Minibinder mutations against a nucleotidyltransferase substrate binding protein-like target

The target was a nucleotidyltransferase substrate binding protein-like protein from Gammaproteobacteria, possibly a single domain of it. Its site was mostly helical, with aliphatic side chains among polar and charged ones.

Target sequence: MTRFLNKLATIDRCLKRIREVYDLAKEQFDTDYTSQDSIILNLQRACEASIDAVNILNKQHNTGIPQSSRDSFELLKKAGLISSPLALNLQKMVGLRNVAVHDYQTLNLEIVKHVVENKLSDFEDFIASVKELEA

Starting minibinder, 79 residues: QSILELAKNPEDSVDVLAALYFKRFRKKYGPGSSSLVSRQDYSDFFSWLSEEPLKSILQYIVDNGLDEDFTESDLFEDQ

Here is the predicted structure of the unmutated complex.
Amino acid sequence: MTRFLNKLATIDRCLKRIREVYDLAKEQFDTDYTSQDSIILNLQRACEASIDAVNILNKQHNTGIPQSSRDSFELLKKAGLISSPLALNLQKMVGLRNVAVHDYQTLNLEIVKHVVENKLSDFEDFIASVKELEA
Amino acid sequence: QSILELAKNPEDSVDVLAALYFKRFRKKYGPGSSSLVSRQDYSDFFSWLSEEPLKSILQYIVDNGLDEDFTESDLFEDQ
């Protein structure tokens, strides 16, 4: 399995773990701080794996040298390898990773629940869009 | 001036929250901390969320008095 495919597999495992933890906690989630922390960590890891995957593709396709994680997604978009809406959502996701690393308290209960219920599909859309792009 | 009045629509909510959280982060961790988390990081993060979580966060801020130092001029200070 290539480094790129390993990164996509890492994203999948993070999403599976997030859903398992959220589903298992159910009515207890609001007070289950271990489950909340596990979900935030797996979101951060999914973001990091996504950035790593894009950087591998940029190198393989010679799209340019990224100046930042946000720029990595822009280069892939400019090369026509991902759509503009997907690139925009993934650039927004970089904000989540940076906030999670340095201002963990911003990720309160309402935000965590919203992301798990509504935003995991952005990662799935990324995987689906890029899994065929490796040579 | 209330942040609820400044944040009447989703785009204004993102701008208000990003400015407020960035100001609070820098106040807590000092001026050099902007190299760790930027205003753009907060803007991207809040713009990734839907309107309902943004409203909930705004209400939490008001309920806990976390906006007392915040003014409209903070929306236009870019760093």
């Amino acid at each position: 399995m290539t480094r790129f495919l390993n990164k996509l597999a890492t994203i999948d495992r993070c999403l599976k773990r997030i859903r398992e933890v959220y589903d298992l906690a159910k009515e207890q989630f609001d007070t289950d701080y271990t489950s909340q922390d596990s979900i935030i960590l797996n979101l951060q890891r999914a973001c990091e794996a996504s950035i790593d995957a894009v950087n591998i593709l940029n190198k393989q396709h010679n799209t340019g040298i990224p100046q930042s994680s946000r720029d990595s997604f822009e280069l892939l978009k400019k090369a026509g390898l991902i759509s503009s809406p997907l690139a925009l959502n993934l650039q927004k996701m970089v904000g989540l990773r940076n906030v999670a690393v340095h201002d963990y308290q911003t990720l309160n209960l309402e935000i965590v629940k919203h992301v798990v219920e509504n935003k995991l599909s952005d990662f799935e859309d990324f995987i689906a869009s890029v899994k065929e792009l490796e040579a | 001036q209330s942040i609820l009045e400044l944040a009447k629509n989703p785009e204004d909510s993102v701008d208000v929250l990003a400015a407020l959280y960035f100001k609070r982060f820098r106040k807590k961790y000092g001026p050099g901390s902007s190299s760790l988390v930027s205003r753009q990081d907060y803007s991207d993060f809040f713009s990734w969320l839907s309107e309902e979580p943004l409203k909930s966060i705004l209400q939490y801020i008001v309920d806990n008095g976390l906006d007392e130092d915040f003014t409209e001029s903070d929306l236009f200070e870019d760093q």

However plausible, the structures and binding effects described here were computed, not measured. Each mutant was built on and compared with the baseline, the best design up to that point. All mutations were in the binder.

1. The pair p.Arg24His and p.Leu49Tyr lowered predicted affinity. Loop residue Leu49 had rested against target His114; tyrosine also reached Val115 and Ile111, hydrogen bonding to the latter's backbone. His24, in helix 1, only grazed target Thr106. Binder Ser50 lost its backbone hydrogen bond to His114 and binder Tyr42 its packing against target Asp103, which may have outweighed the gains.

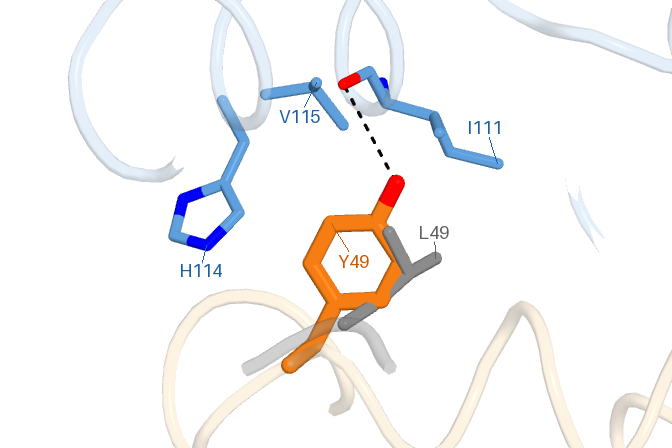
The p.Leu49Tyr site with target Ile111, His114 and Val115, showing the old side chain in gray, the new in orange and target residues in blue. Here and below, any dashes link polar atoms that lie close in one sampled model; the text goes by what most predictions agree on, which may be fewer bonds.

2. Modeled next were p.Pro53Glu and p.Ile61Ala, both in helix 4, and they appeared to impair binding. Glu53 kept proline's contact with target His114, adding a hydrogen bond to Asn118 and a salt bridge to Lys119. Position 61 made no steady contact in either form. Packing shifted elsewhere, and losing a rigid proline and a bulky isoleucine may have unsettled the binder.

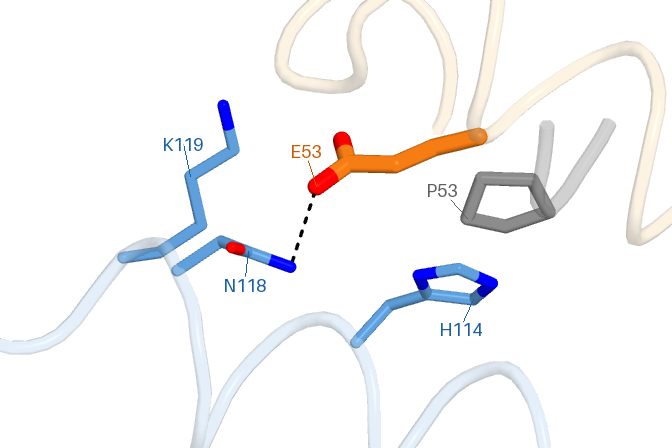
The p.Pro53Glu site with target His114, Asn118 and Lys119.

3. The mutant carrying p.Asp41Phe and p.Phe45Tyr lost much of its predicted affinity. In helix 3, Asp41 had hydrogen bonded to target Asn98, while Phe45 had covered target Leu96, Val99, Thr106, Leu107 and Ile111. The mutant could not be placed reliably. Either a bulky ring beside Asn98 or a hydroxyl in the largely nonpolar patch could have been responsible.

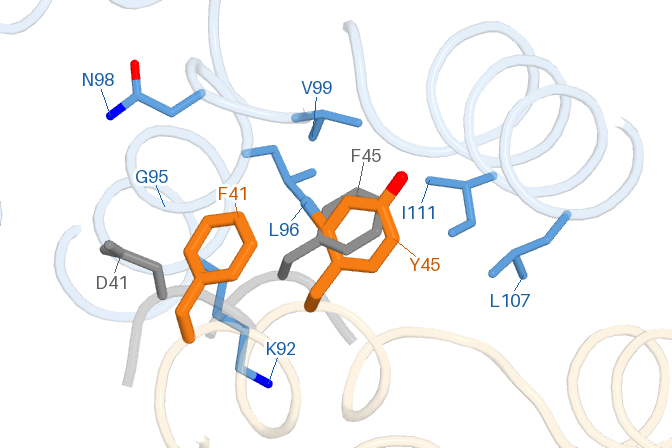
The p.Phe45Tyr and p.Asp41Phe sites with target Leu96, Asn98, Val99, Leu107 and Ile111.

4. The prediction for p.Trp48Leu was that binding would be greatly improved. In helix 3, tryptophan had contacted target Lys92, Leu96, Val115, Lys119 and Phe123, with hydrogen bonds to Lys119 and Asp122. Leucine settled against Lys92, Met93 and Leu96 and made a backbone hydrogen bond to His114. Binder Gln40 now met target Arg70, although binder Asp41 lost its salt bridge there. The smaller aliphatic side chain probably let the helix seat better. This mutant became the baseline.

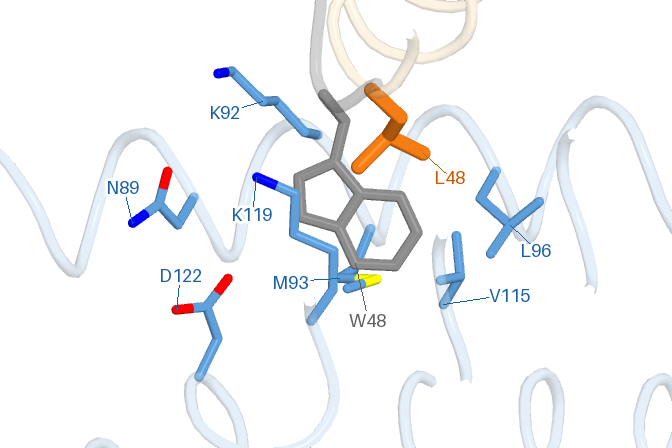
The p.Trp48Leu site with target Lys92, Met93, Leu96, Val115, Lys119 and Asp122.

5. The p.Lys28Arg mutant was about level with the baseline in computed binding. Lysine in helix 1 had only brushed target Gln105, whereas arginine hydrogen bonded to it and formed a salt bridge with Asp103. Such polar pairs compete with water, which may explain the lack of benefit.

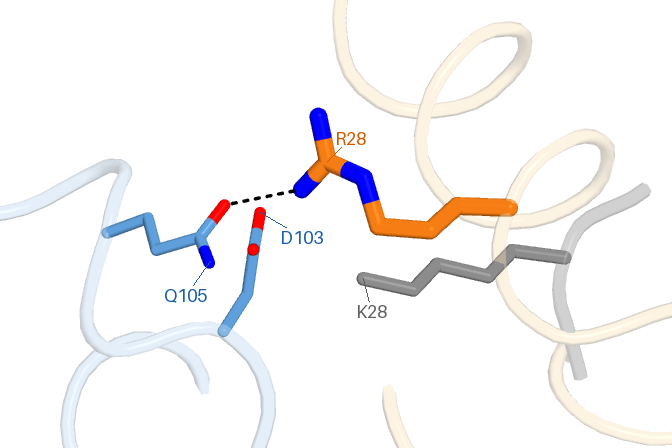
The p.Lys28Arg site with target Asp103 and Gln105.

6. With p.Ser47Ala, predicted affinity stayed flat. Both side chains lay against target Lys92 from helix 3, suggesting that the serine hydroxyl contributed little.

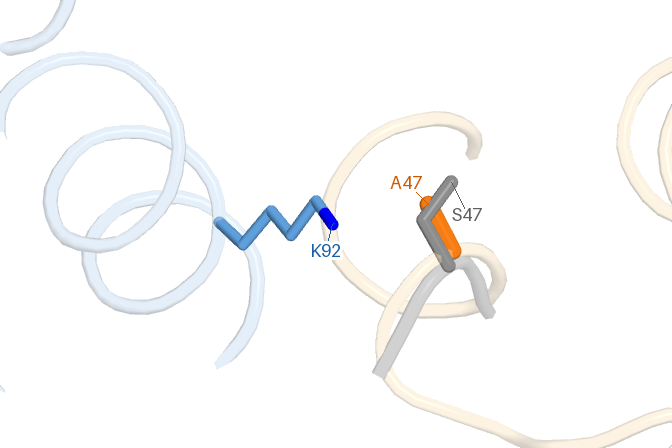
The p.Ser47Ala site with target Lys92.

7. When p.Tyr21Ala was modeled, it appeared to leave binding unaffected. Removing the ring ended this helix 1 residue's contact with target Thr106, so that contact seemed dispensable.

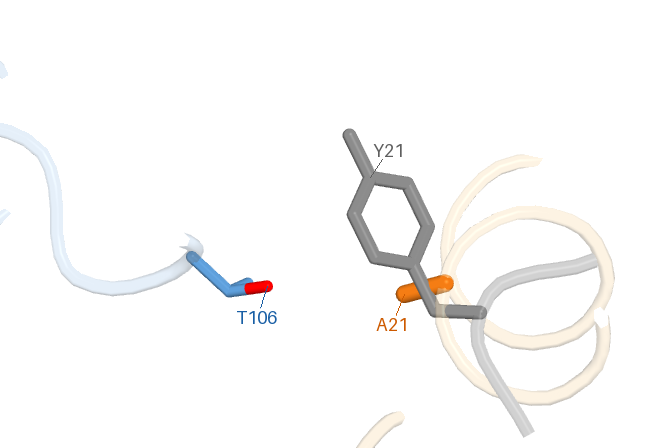
The p.Tyr21Ala site with target Thr106.

8. The p.Tyr21Met mutant lost predicted affinity. Methionine only skimmed target Thr106, where tyrosine had packed. Since alanine had given up that contact at no cost, the contacts did not explain the decline.

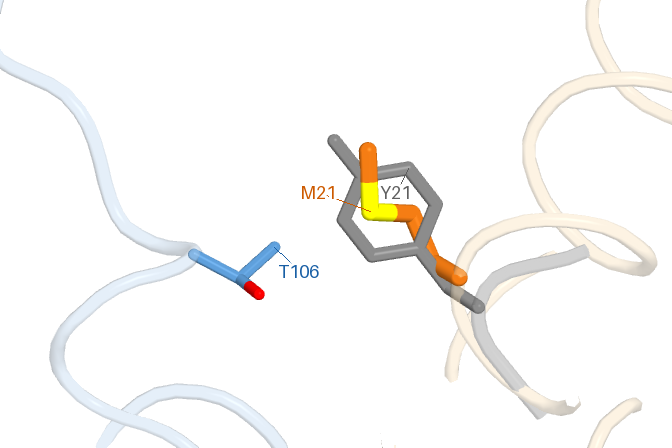
The p.Tyr21Met site with target Thr106.

9. Making p.Phe46Arg and p.Leu49Phe together was expected to compromise binding severely. Phe46, in helix 3, had lightly touched target Thr106, and Leu49 had leaned on target Ile111. No dependable complex emerged. A charge at 46 might have disrupted nonpolar packing, or a ring at 49 might have crowded the interface.

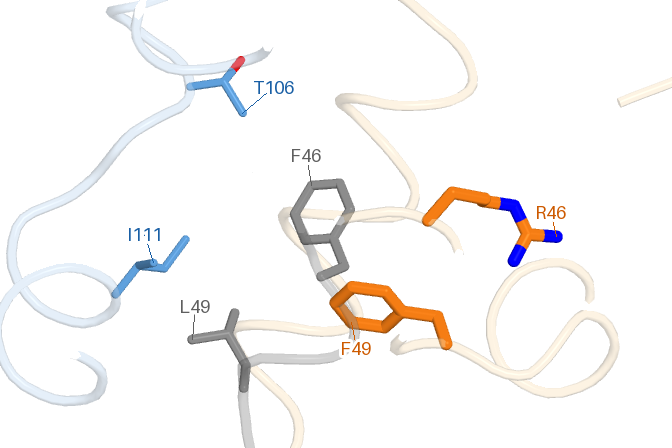
The p.Leu49Phe and p.Phe46Arg mutant laid onto the baseline's pose, with target Thr106 and Ile111.

10. The p.Val37Gln mutant was a far weaker predicted binder than the baseline. Valine, in the loop before helix 3, had sat against target His102. With glutamine the binding position became uncertain, suggesting that a longer, polar side chain fitted this spot poorly.

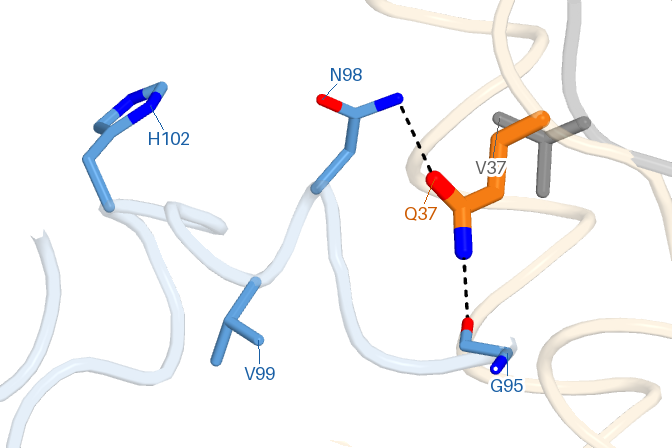
The p.Val37Gln site with target Gly95, Asn98, Val99 and His102.

11. With p.Ser47Trp, predicted affinity fell sharply. Tryptophan contacted target Lys92 just as serine had, so the contacts offered no explanation. Given that alanine was tolerated, excess bulk was a plausible cause.

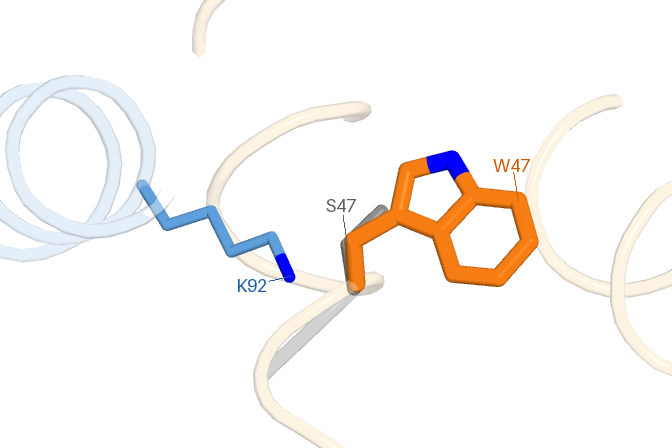
The p.Ser47Trp site with target Lys92.

12. In the model, p.Phe45Ile appeared to make little difference to binding. Isoleucine retained target Leu96, Val99 and Ile111 but no longer reached Thr106 or Leu107. Neighboring contacts came and went, with binder Asp41 recovering its salt bridge to target Arg70. The patch apparently did not require an aromatic ring. The baseline kept Phe45.

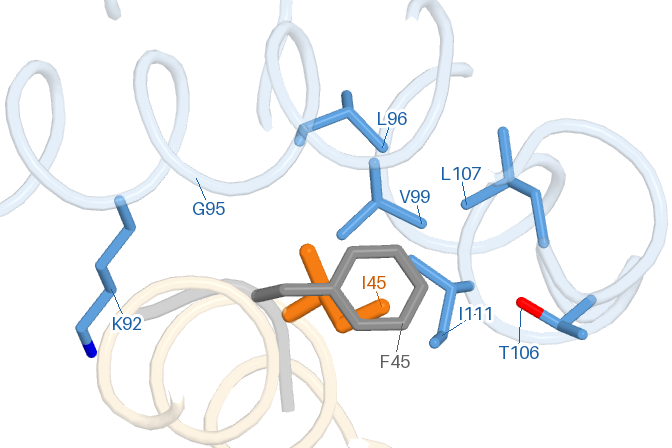
The p.Phe45Ile site with target Leu96, Val99, Thr106, Leu107 and Ile111.

13. The mutant combining p.Ser43Ile and p.Phe45Leu gained predicted affinity. Leu45 held target Leu96, Val99, Leu107 and Ile111, giving up Thr106, and binder Leu48 picked up target Val115. Position 43, also in helix 3, had no steady target contact before or after. Leucine may have matched the aliphatic patch better, or Ile43 may have stabilized the binder; neither was tested alone. Both joined Leu48 in the baseline.

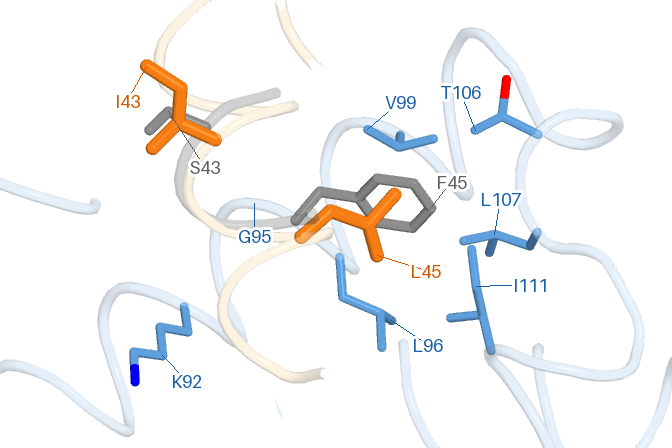
The p.Phe45Leu and p.Ser43Ile sites with target Leu96, Val99, Thr106, Leu107 and Ile111.

14. The prediction for p.Gln40Asp with p.Asp44Glu, both in helix 3, was that binding would suffer badly. Asp40 lost glutamine's packing against target Arg70. Glu44 kept the salt bridge to Arg70 and the contact with Lys92, left Gln91, and hydrogen bonded to the backbone of target Gly95. As that salt bridge survived, altered side-chain reach may have been the problem.

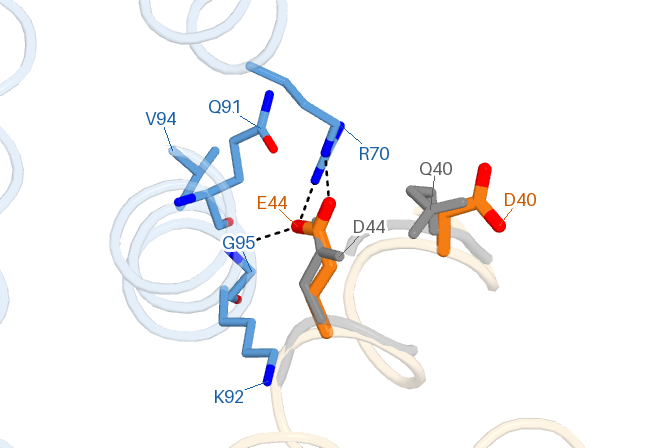
The p.Asp44Glu and p.Gln40Asp sites with target Arg70, Gln91, Lys92 and Gly95.

15. The p.Gln40Asn and p.Ser50Leu mutant was computed to bind far more weakly than the baseline. Loop residue Leu50 packed against target His114, which serine had hardly reached, but binder Pro53 lost its contact there. Asn40 disengaged from target Arg70, and binder Asp44 from target Gln91. Shortening residue 40 was shared with the previous mutant, making it a suspect, though an unproven one.

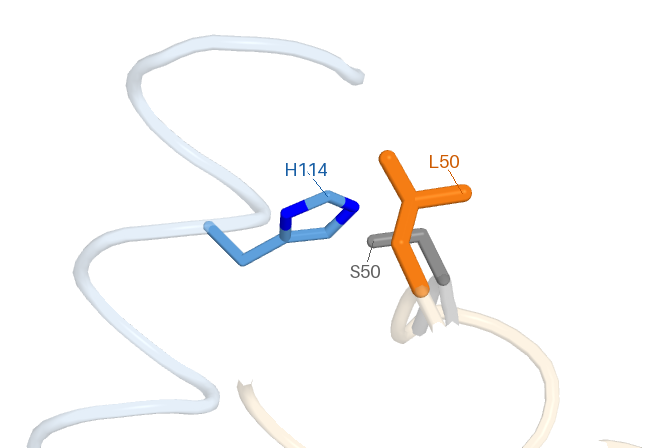
The p.Ser50Leu site with target His114.

16. Repeated on the newer baseline, p.Lys28Arg left predicted affinity flat. This time arginine, like lysine, merely grazed target Gln105, consistent with a peripheral position.

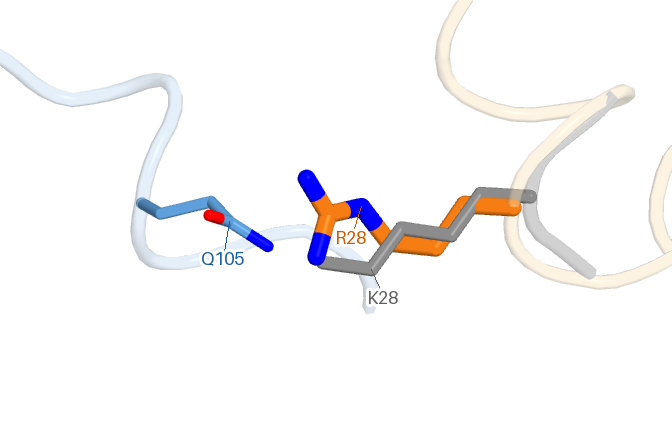
The p.Lys28Arg site with target Gln105.

17. Modeled together, p.Asp41Ala and p.Ser50Val appeared to leave binding much as it was. Alanine gave up the hydrogen bond to target Asn98, making only light contact with it, Gly95 and Val99. Val50 made fuller contact with target His114 than serine had. Either both changes mattered little or they offset each other.

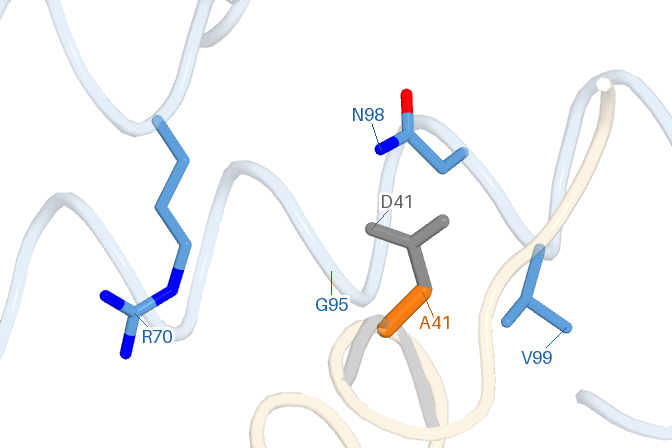
The p.Asp41Ala site with target Arg70, Gly95, Asn98 and Val99.

18. The p.Leu49Asn and p.Pro53Thr mutant lost computed affinity. Asn49 still met target Ile111 and His114, while residue 53 moved from His114 to target Glu110. Placing an amide against nonpolar Ile111 may have been costly, as may losing the proline.

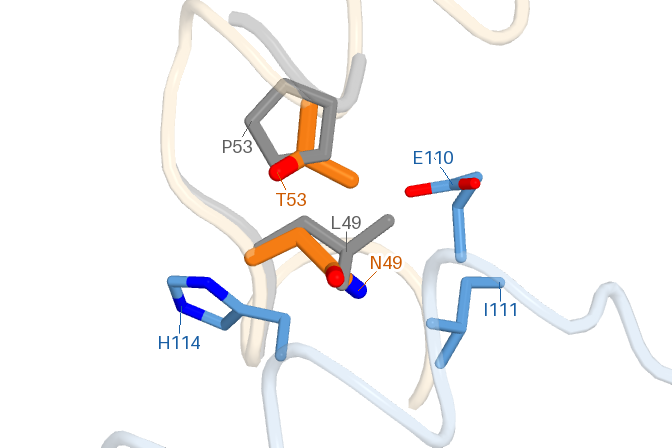
The p.Leu49Asn and p.Pro53Thr sites with target Glu110, Ile111 and His114.

19. Making p.Tyr21Asp was expected to leave binding essentially untouched. The contact with target Thr106 disappeared, as it had with alanine. Binder Leu48 gained target Ile111, while binder Pro53 and Ile57 lost their packing against the target. The baseline was retained.

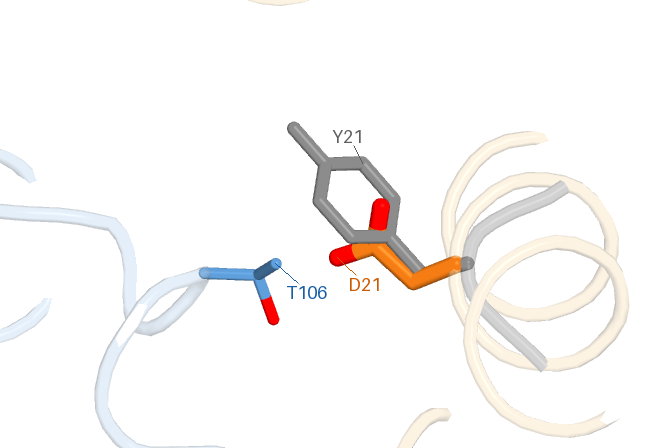
The p.Tyr21Asp site with target Thr106.

The best design was mutant 13, which carried p.Ser43Ile, p.Phe45Leu and p.Trp48Leu. Its interface was modeled with confidence, and it was predicted to bind far better than the starting design.

Final sequence: QSILELAKNPEDSVDVLAALYFKRFRKKYGPGSSSLVSRQDYIDLFSLLSEEPLKSILQYIVDNGLDEDFTESDLFEDQ

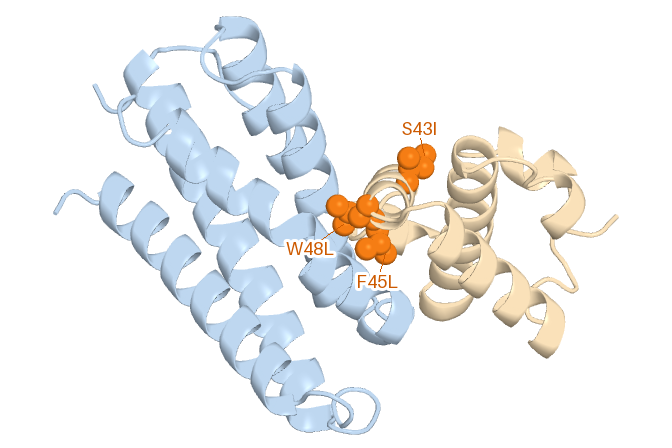
The whole final complex, with the target in pale blue, the binder in pale orange and side chains that differ from the start as orange spheres.

Overall, the predictions favored medium-sized aliphatic side chains on binder helix 3, facing target Met93, Leu96, Val99, Leu107, Ile111 and Val115. Leucine in place of tryptophan at 48 was the clearest gain. Position 45 accepted phenylalanine or isoleucine, and did best as leucine alongside Ile43. Around this core, they favored keeping compact Val37 against target His102, a small residue at 47 beside target Lys92, Gln40 and acidic Asp44 at target Arg70, and nonpolar Leu49 and Pro53 at target His114.

The predictions argued against glutamine at binder position 37, tryptophan at 47 and methionine at 21, although 21 tolerated alanine and aspartate. Evidence from paired mutations, and so less certain, also weighed against shortening 40, lengthening 44, placing phenylalanine at 41, tyrosine at 45 or arginine at 46, and replacing Leu49 or Pro53. Extra hydrogen bonds and salt bridges at the edge of the site brought no predicted gain.